User: The target is a lipid/polyisoprenoid-binding YceI-like domain-containing protein from Pseudoruegeria sp. SK021, and the binder is a 63-residue minibinder.

Target sequence: MKPGQRIWRRDMLRILLAALMSVAASAATADGSGEAILTIDGSSTELQVNSSQSDWTGSLQYASVSIWFAPKGGNGYKDVVSLSFDVQGSDAILEEIRAEVEGEKLFGNEDGGVRVVIEDISTDGESLKLIGRVEGRVGPSENYGRDIDLNAAIAVSGTFDVRLEPSN

Starting binder: QELIDELRARRRELQEQYEQEQEEYLNGEAGISYEEYLKRLQQVRYEIFDVLEAIFRQRRRLQ

The predicted pose of the binder on its target:
Amino acid sequence: MKPGQRIWRRDMLRILLAALMSVAASAATADGSGEAILTIDGSSTELQVNSSQSDWTGSLQYASVSIWFAPKGGNGYKDVVSLSFDVQGSDAILEEIRAEVEGEKLFGNEDGGVRVVIEDISTDGESLKLIGRVEGRVGPSENYGRDIDLNAAIAVSGTFDVRLEPSN
Amino acid sequence: QELIDELRARRRELQEQYEQEQEEYLNGEAGISYEEYLKRLQQVRYEIFDVLEAIFRQRRRLQ
Repeated sequence: MKPGQRIWRRDMLRILLAALMSVAASAATADGSGEAILTIDGSSTELQVNSSQSDWTGSLQYASVSIWFAPKGGNGYKDVVSLSFDVQGSDAILEEIRAEVEGEKLFGNEDGGVRVVIEDISTDGESLKLIGRVEGRVGPSENYGRDIDLNAAIAVSGTFDVRLEPSN
Repeated sequence: QELIDELRARRRELQEQYEQEQEEYLNGEAGISYEEYLKRLQQVRYEIFDVLEAIFRQRRRLQ
């Protein structure tokens, strides 16, 4: 009984830690998930979806989509990128992007050349699955993206593969 | 958290406004061009995106 207790406690701690990590991972995937690889001003970053901030509403033909990304391995709240657009048929329209670069929020929209290409879109239950590409320019704005200084804009491009839950 | 709840309520109001603009156009009741329709939608989306940004900043602060 007692001879195995110390070994048992070490193995149980490792098993319990593994189980806790597994449970945490499962809970994270229930709210929405996905990844992106974005190149911003020539620098590529792997990003992950912020599931609490990202969602969709509507239908496959008339969806409204909001996707919020943060760099993998970071604190989750720095250098964020948000991408919004509507789906109309197979096209993306009303594309908007906001990117935090070195503490400055930069903005892009359709008039500034931001385009999203939807490569795959489907539903899985209430979830929306999207695979696509984005490209364009983001620049400073004194009015939250309504007027963008495209002379100071930098390039953004990349791919995303996401699963979004409905908005509440 | 109370501020986040208020911001989420504001987002819902804006989303309802957005959907009303879509419905009025798609039913032919607005009597405007597609270009003008998109401009009206874009104005509401600016407000929605600003609210989503405010929610994000509040969540970041509470972390």

What is the site like?

Reply: It is mostly a face of beta strands bordered by loops. The binder's first helix lies by target D55, T57 and D86. Its second runs past target L94, the charged E96, R98 and R146, and the aromatic W68 and Y77. Every structure and effect on binding described here comes from computation, not experiment.

User: What does D50N/L52I do to the binder?

Reply: This candidate comes out behind in the prediction. Binder D50 forms salt bridges with target R98 and R146, whereas neutral N50 keeps only a hydrogen bond to R98. Binder I52 settles against target W68. The lost charge is a plausible cause, though the mutations are not separated.

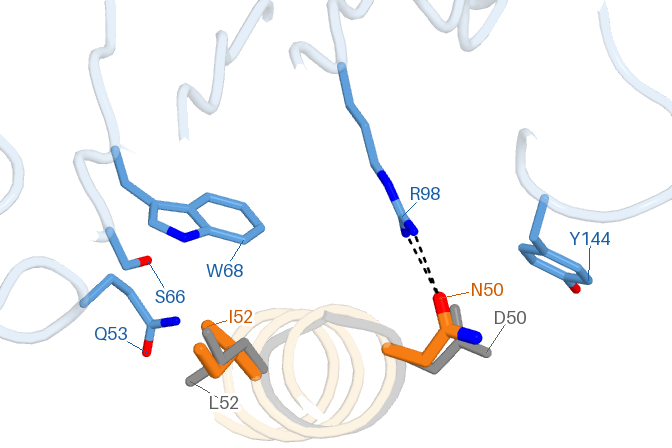
D50N/L52I is overlaid near target W68 and R98, with old side chains gray, new ones orange and target residues blue. Here and below, any dashes link polar atoms that lie close in one sampled model; a bond that most other predictions lack is treated as absent in the text.

User: And F49T, in the second helix?

Reply: It is predicted to be advantageous and becomes the parent sequence. Binder F49 lies against target S84, E96 and R98. Threonine keeps contact with the charged pair and hydrogen-bonds to E96, so a small polar group seems to suit this spot better than a ring.

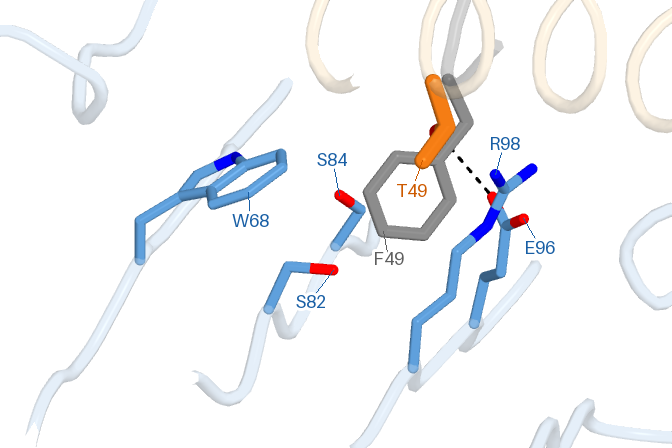
F49T is shown with target S84, E96 and R98.

User: How does L26Q/Y34I/R45H fare?

Reply: It is far less likely to bind, by the model. In the parent, binder Y34 hydrogen-bonds to target Q88, R45 pairs with target D86, and L26 grazes target Y62. Isoleucine lacks the hydroxyl and histidine is mostly neutral, but no reliable structure emerges to show which matters.

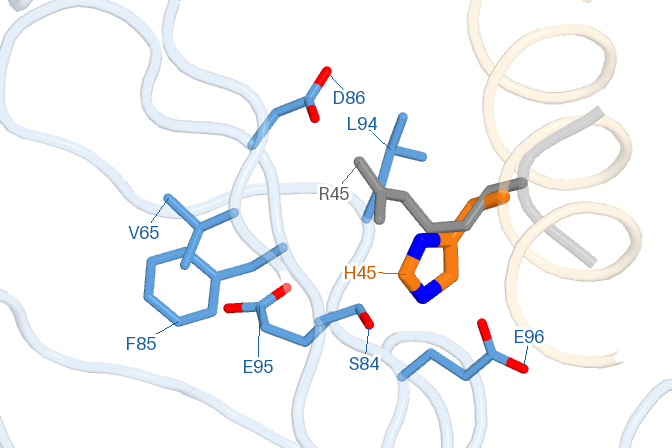
R45H is placed on the parent's pose near target F85 and D86.

User: What about Q15G/I55P/R59I?

Reply: Expect a much weaker binder, with no dependable placement. Binder Q15 rests on target T57, I55 brushes target Q53, and R59 hydrogen-bonds to Q53 and the target's S52 backbone. Isoleucine cannot make those bonds, and glycine and proline tend to destabilize helices, so any of these could contribute.

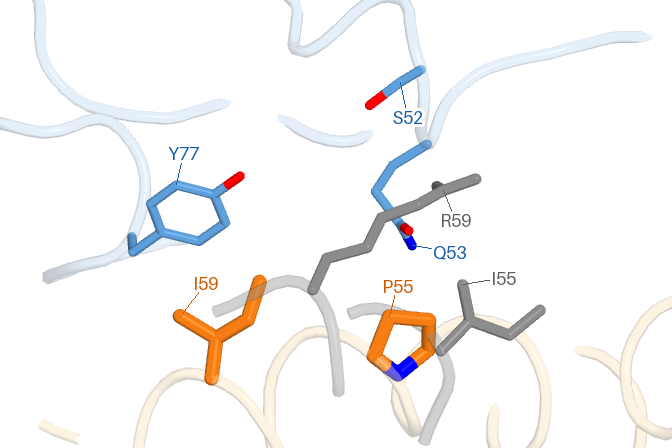
I55P and R59I are placed on the parent's pose by target S52, Q53 and Y77.

User: And E19Q/R45Q/F56Y?

Reply: The prediction puts it far behind and leaves its position uncertain. Binder E19 hardly reaches target T57, while R45 supplies a charge to target D86. Binder F56 nestles among target Q53, W68, Y77 and V80, where an added hydroxyl might fit poorly, though that mutation is not isolated.

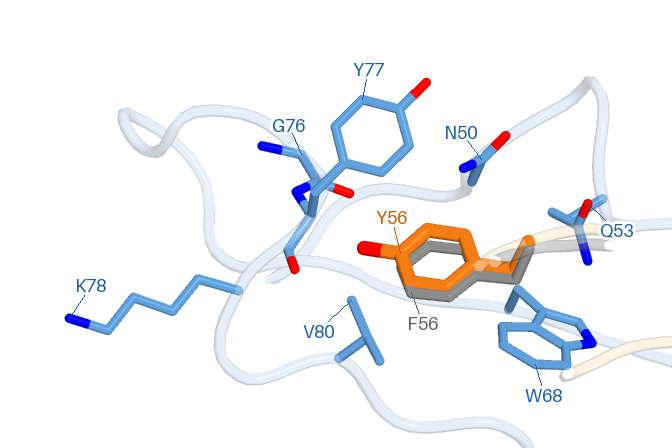
F56Y is placed on the parent's pose among target Q53, W68, Y77 and V80.

User: What happens with E47D?

Reply: It is predicted to be tolerated, and the parent sequence stays. Binder E47 only skims target R146, and the shorter aspartate forms a salt bridge with it. That may add little because binder D50 already pairs with the same arginine.

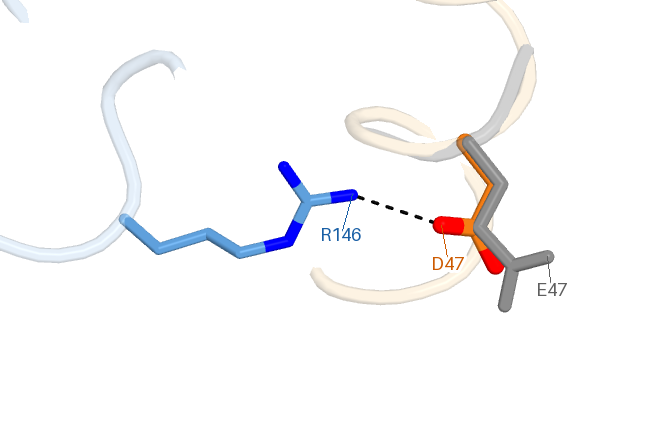
E47D is overlaid beside target R146.

User: And L52D?

Reply: It comes out level in the prediction and is not kept. Leucine and aspartate both lie against target W68 and hydrogen-bond through their backbone to target Q53. Binder position 52 apparently does not need a hydrophobic side chain.

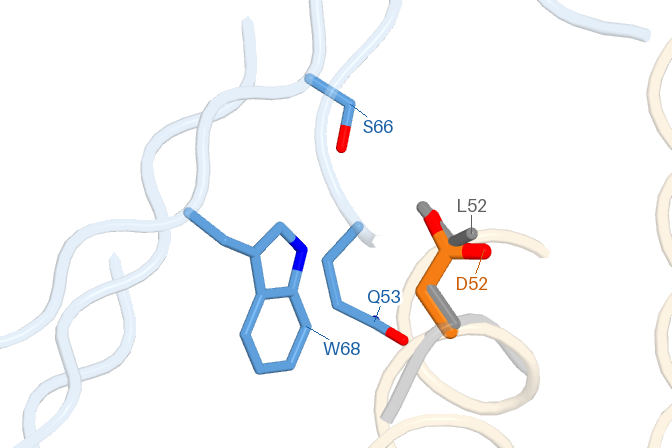
L52D is shown with target Q53, S66 and W68.

User: What does T49R/I55K do?

Reply: It is predicted to be severely damaging, and no trustworthy complex results. Binder T49 fits against target E96 and R98, where a long arginine could be crowded or repelled by R98. Binder I55 makes only glancing contact with target Q53, but lysine there may share the blame.

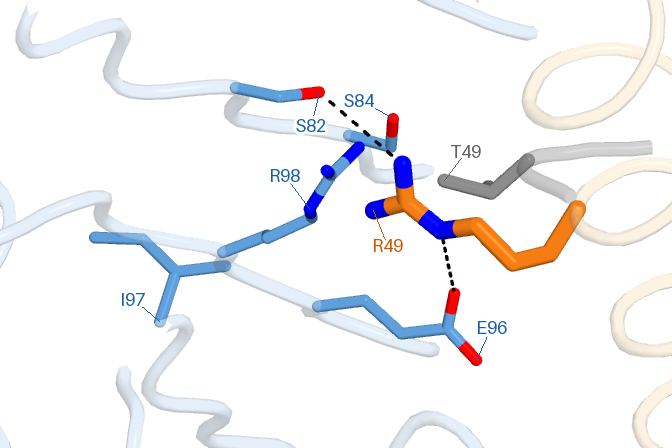
T49R is shown near target E96 and R98.

User: How about Y18K/R45A?

Reply: This candidate is more likely to bind, by the model, and becomes the parent sequence. Binder Y18 hydrogen-bonds to target D86, whereas K18 forms a salt bridge with it and a hydrogen bond to target S64. Binder A45 gives up the arginine's bridge to D86. The positive partner thus seems to move to the first helix, and R45 itself is dispensable in this pairing.

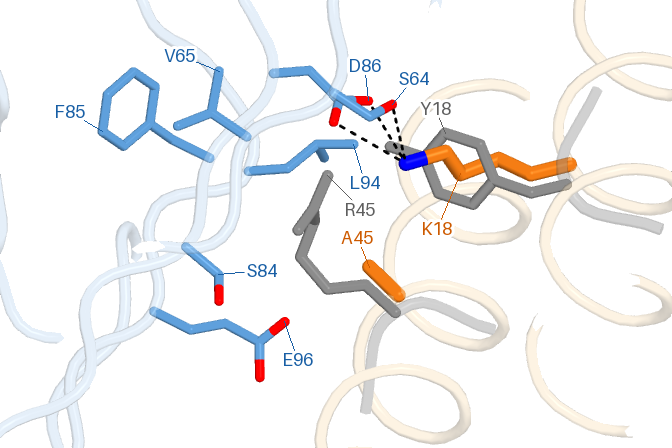
Y18K/R45A is shown with target S64, F85 and D86.

User: And R11K/Q22Y?

Reply: It falls far behind in the prediction. Binder K11 keeps the arginine's salt bridge to target D55. Binder Y22 loses the glutamine's hydrogen bond to target Y62 but lies against Y62 and Q88. These modest changes do not explain so large a drop.

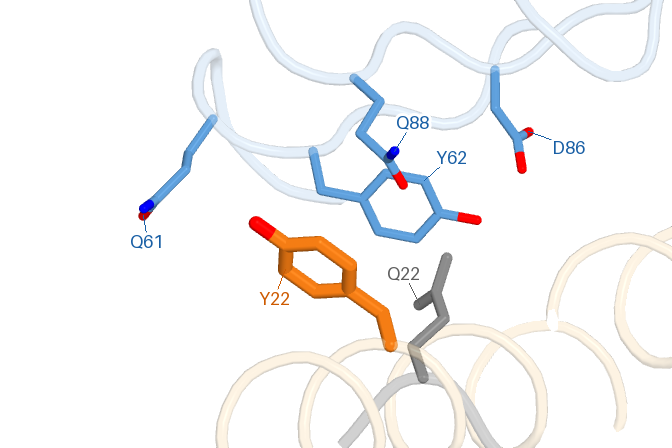
Q22Y is shown with target Y62 and Q88.

User: What about Y34L/F56L/Q63T?

Reply: It is expected to be a much weaker binder, and its placement is unresolved. In the parent, binder Y34 only grazes target Q88, Q63 rests on target Y77, and F56 sits among target W68, Y77 and V80. Leucine may fill that space less well than a ring, but the effects cannot be separated.

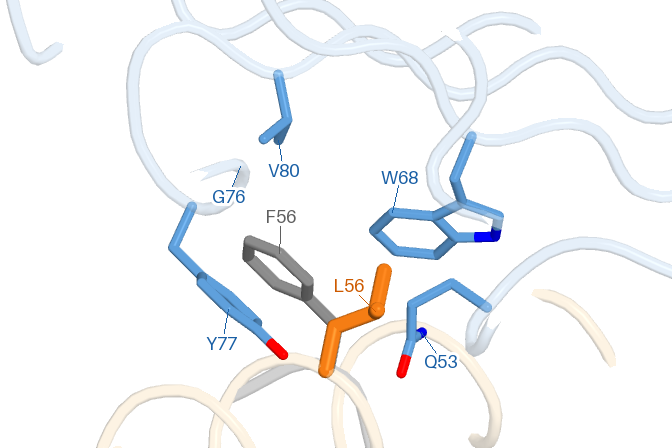
F56L is placed on the parent's pose among target W68, Y77 and V80.

User: And R12Q/Q22Y/L52D?

Reply: The prediction has it about even, so the parent stays. Binder Q12 loses the arginine's hydrogen bond to the target's N168 backbone, and Y22 touches target Y62 without bonding to it. Binder D52 gains hydrogen bonds to target S66 and Q53, which may offset those losses.

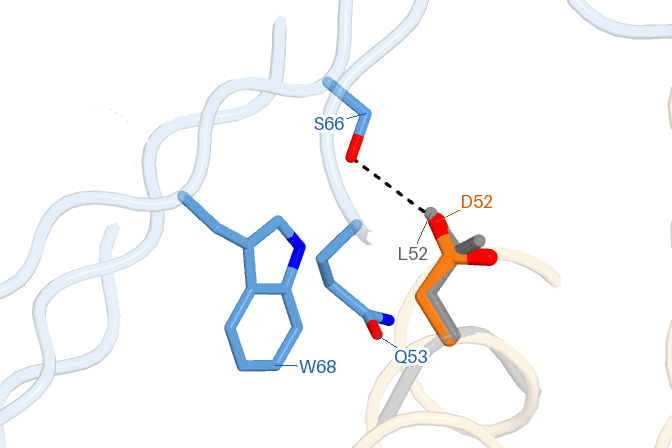
L52D is overlaid near target Q53, S66 and W68.

User: How does Q15L/I48T/L52D do?

Reply: It comes out ahead in the prediction and is the new parent sequence. Binder L15 stays against target T57, though the glutamine's bond to target S64 goes. D52 turns loose contacts into a hydrogen bond to target S66 and a closer fit against W68. Binder position 48 has no lasting target contact either way. L52D alone is neutral in an earlier parent, so the credit belongs to the combination.

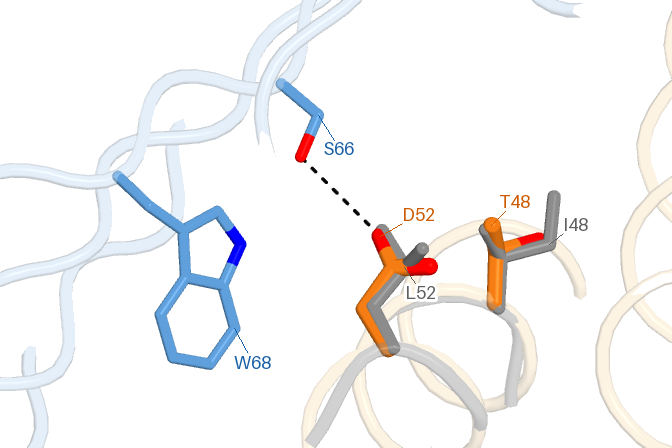
L52D and I48T are shown with target S66 and W68.

User: What about E2P/R12Q/R60K?

Reply: These mutations are predicted to be tolerated, and none is carried forward. Binder position 2 is away from the interface, and 12 is at its fringe. Binder K60 trades the arginine's salt bridge to target E100 for a hydrogen bond to the target's Y77 backbone, suggesting that bridge is replaceable.

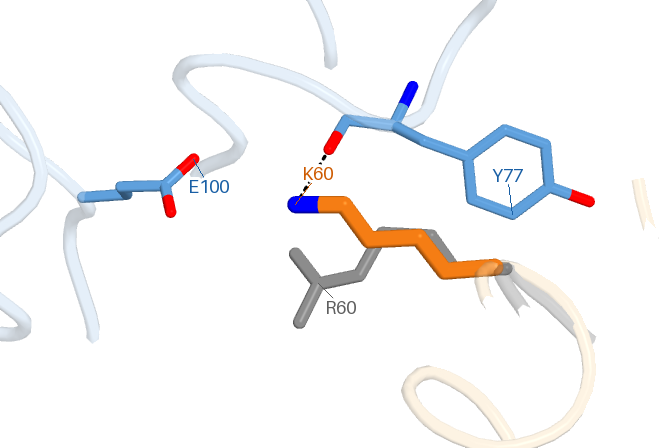
R60K is shown with target Y77 and E100.

User: And R12S/Y34S?

Reply: The candidate is less likely to bind, by the model. Neither serine holds a target contact. Binder R12 only brushes target N168, while Y34 hydrogen-bonds to target Q88, so losing the tyrosine's reach is the likelier cause, though it is not isolated.

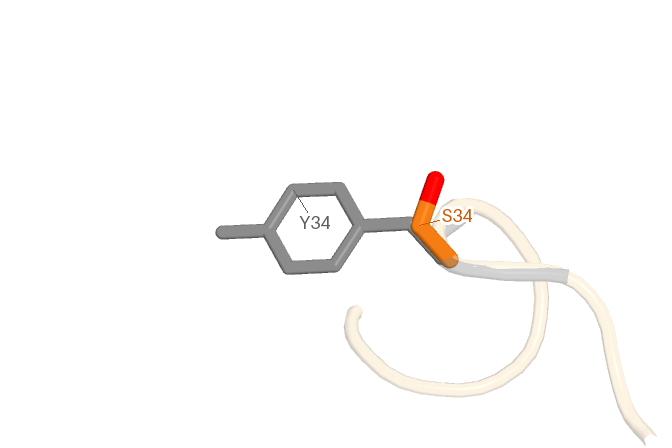
Y34S is overlaid with no target residue close enough to be drawn.

User: What does R11K/Q22Y/I32V do?

Reply: It finishes level in the prediction, leaving the parent unchanged. Binder K11 keeps the bridge to target D55 but loses a bond to S167, Y22 gains contact with target Y62 and Q88, and V32 stays off the interface. R11K/Q22Y is predicted to be very damaging in the previous parent, so its effect seems to depend on the surrounding sequence.

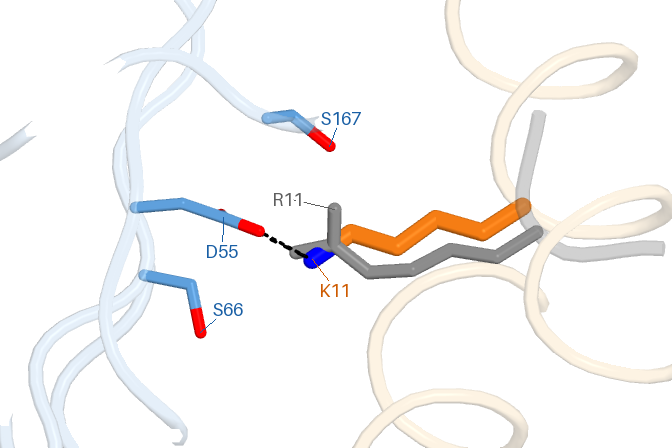
R11K is shown with target D55 and S167.

User: And T49W/R59L/R60I?

Reply: A much weaker binder is expected. Binder W49 touches target S84 and E96 but loses the threonine's hydrogen bond. L59 drops the bonds to target S52 and Q53, and I60 loses the bridge to target E100. Hydrophobic contact apparently cannot replace these polar interactions together.

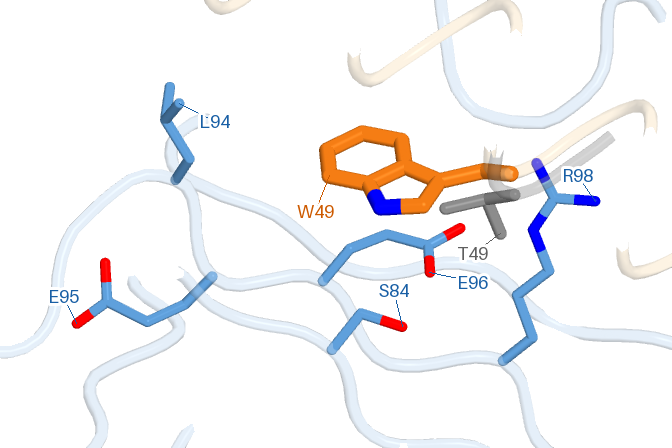
T49W is shown with target S84, E96 and R98.

User: How does R11Q/K18Y/D50Q fare?

Reply: The model finds it far less likely to bind and cannot place it reliably. The mutations remove the charges that pair binder R11 with target D55, K18 with target D86, and D50 with target R98 and R146. That combined loss probably explains the result.

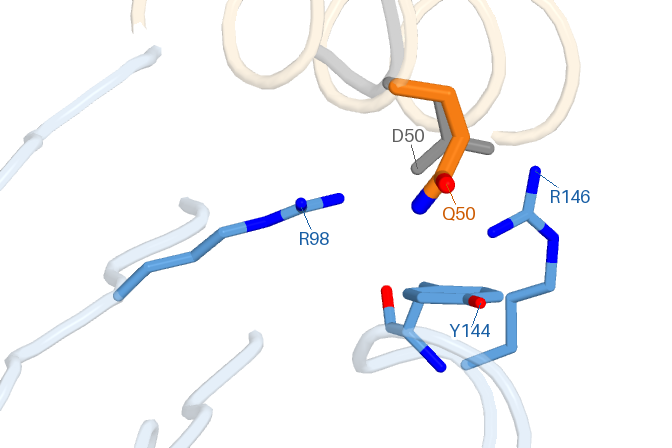
D50Q is placed on the parent's pose near target R98 and R146.

User: Which design is best overall?

Reply: The one carrying Q15L/Y18K/R45A/I48T/F49T/L52D. It comes out far ahead of the start in the prediction, with a confidently modelled interface.

Final binder: QELIDELRARRRELLEQKEQEQEEYLNGEAGISYEEYLKRLQQVAYETTDVDEAIFRQRRRLQ

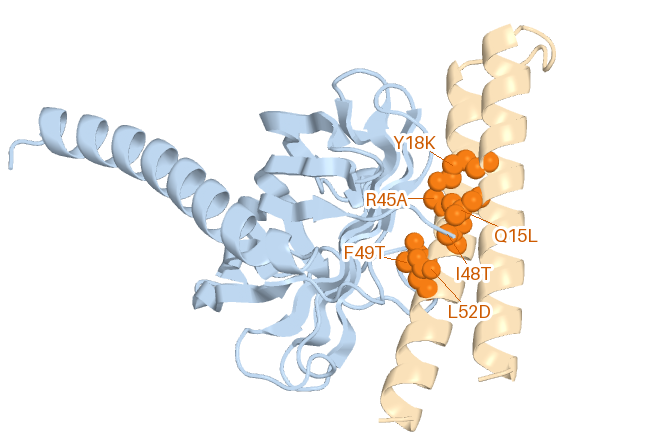
The final complex has the target in pale blue, the binder in pale orange and the changed side chains as orange spheres.

User: So what does this target want from a binder?

Reply: The predictions favor matched charges: positive side chains at binder 11 and 18 for target D55 and D86, and acids at binder 50 and 53 for target R98, R146 and K105. They favor a small hydrogen-bonding residue at binder 49, beside target E96, which is the only gain traced to a single mutation.

The best design also holds F56 among target W68, Y77 and V80, R59 bonding to target S52 and Q53, and Y34 reaching target Q88. Leucine at binder 15 suits target T57, aspartate at 52 can bond to target S66, and 45 can be small when K18 is present.

The predictions argue against bulk at binder 49, neutralizing D50, replacing F56 or Y34, making R59 hydrophobic, and putting glycine or proline mid-helix. Most of these warnings come from combined mutations, so each is tentative on its own.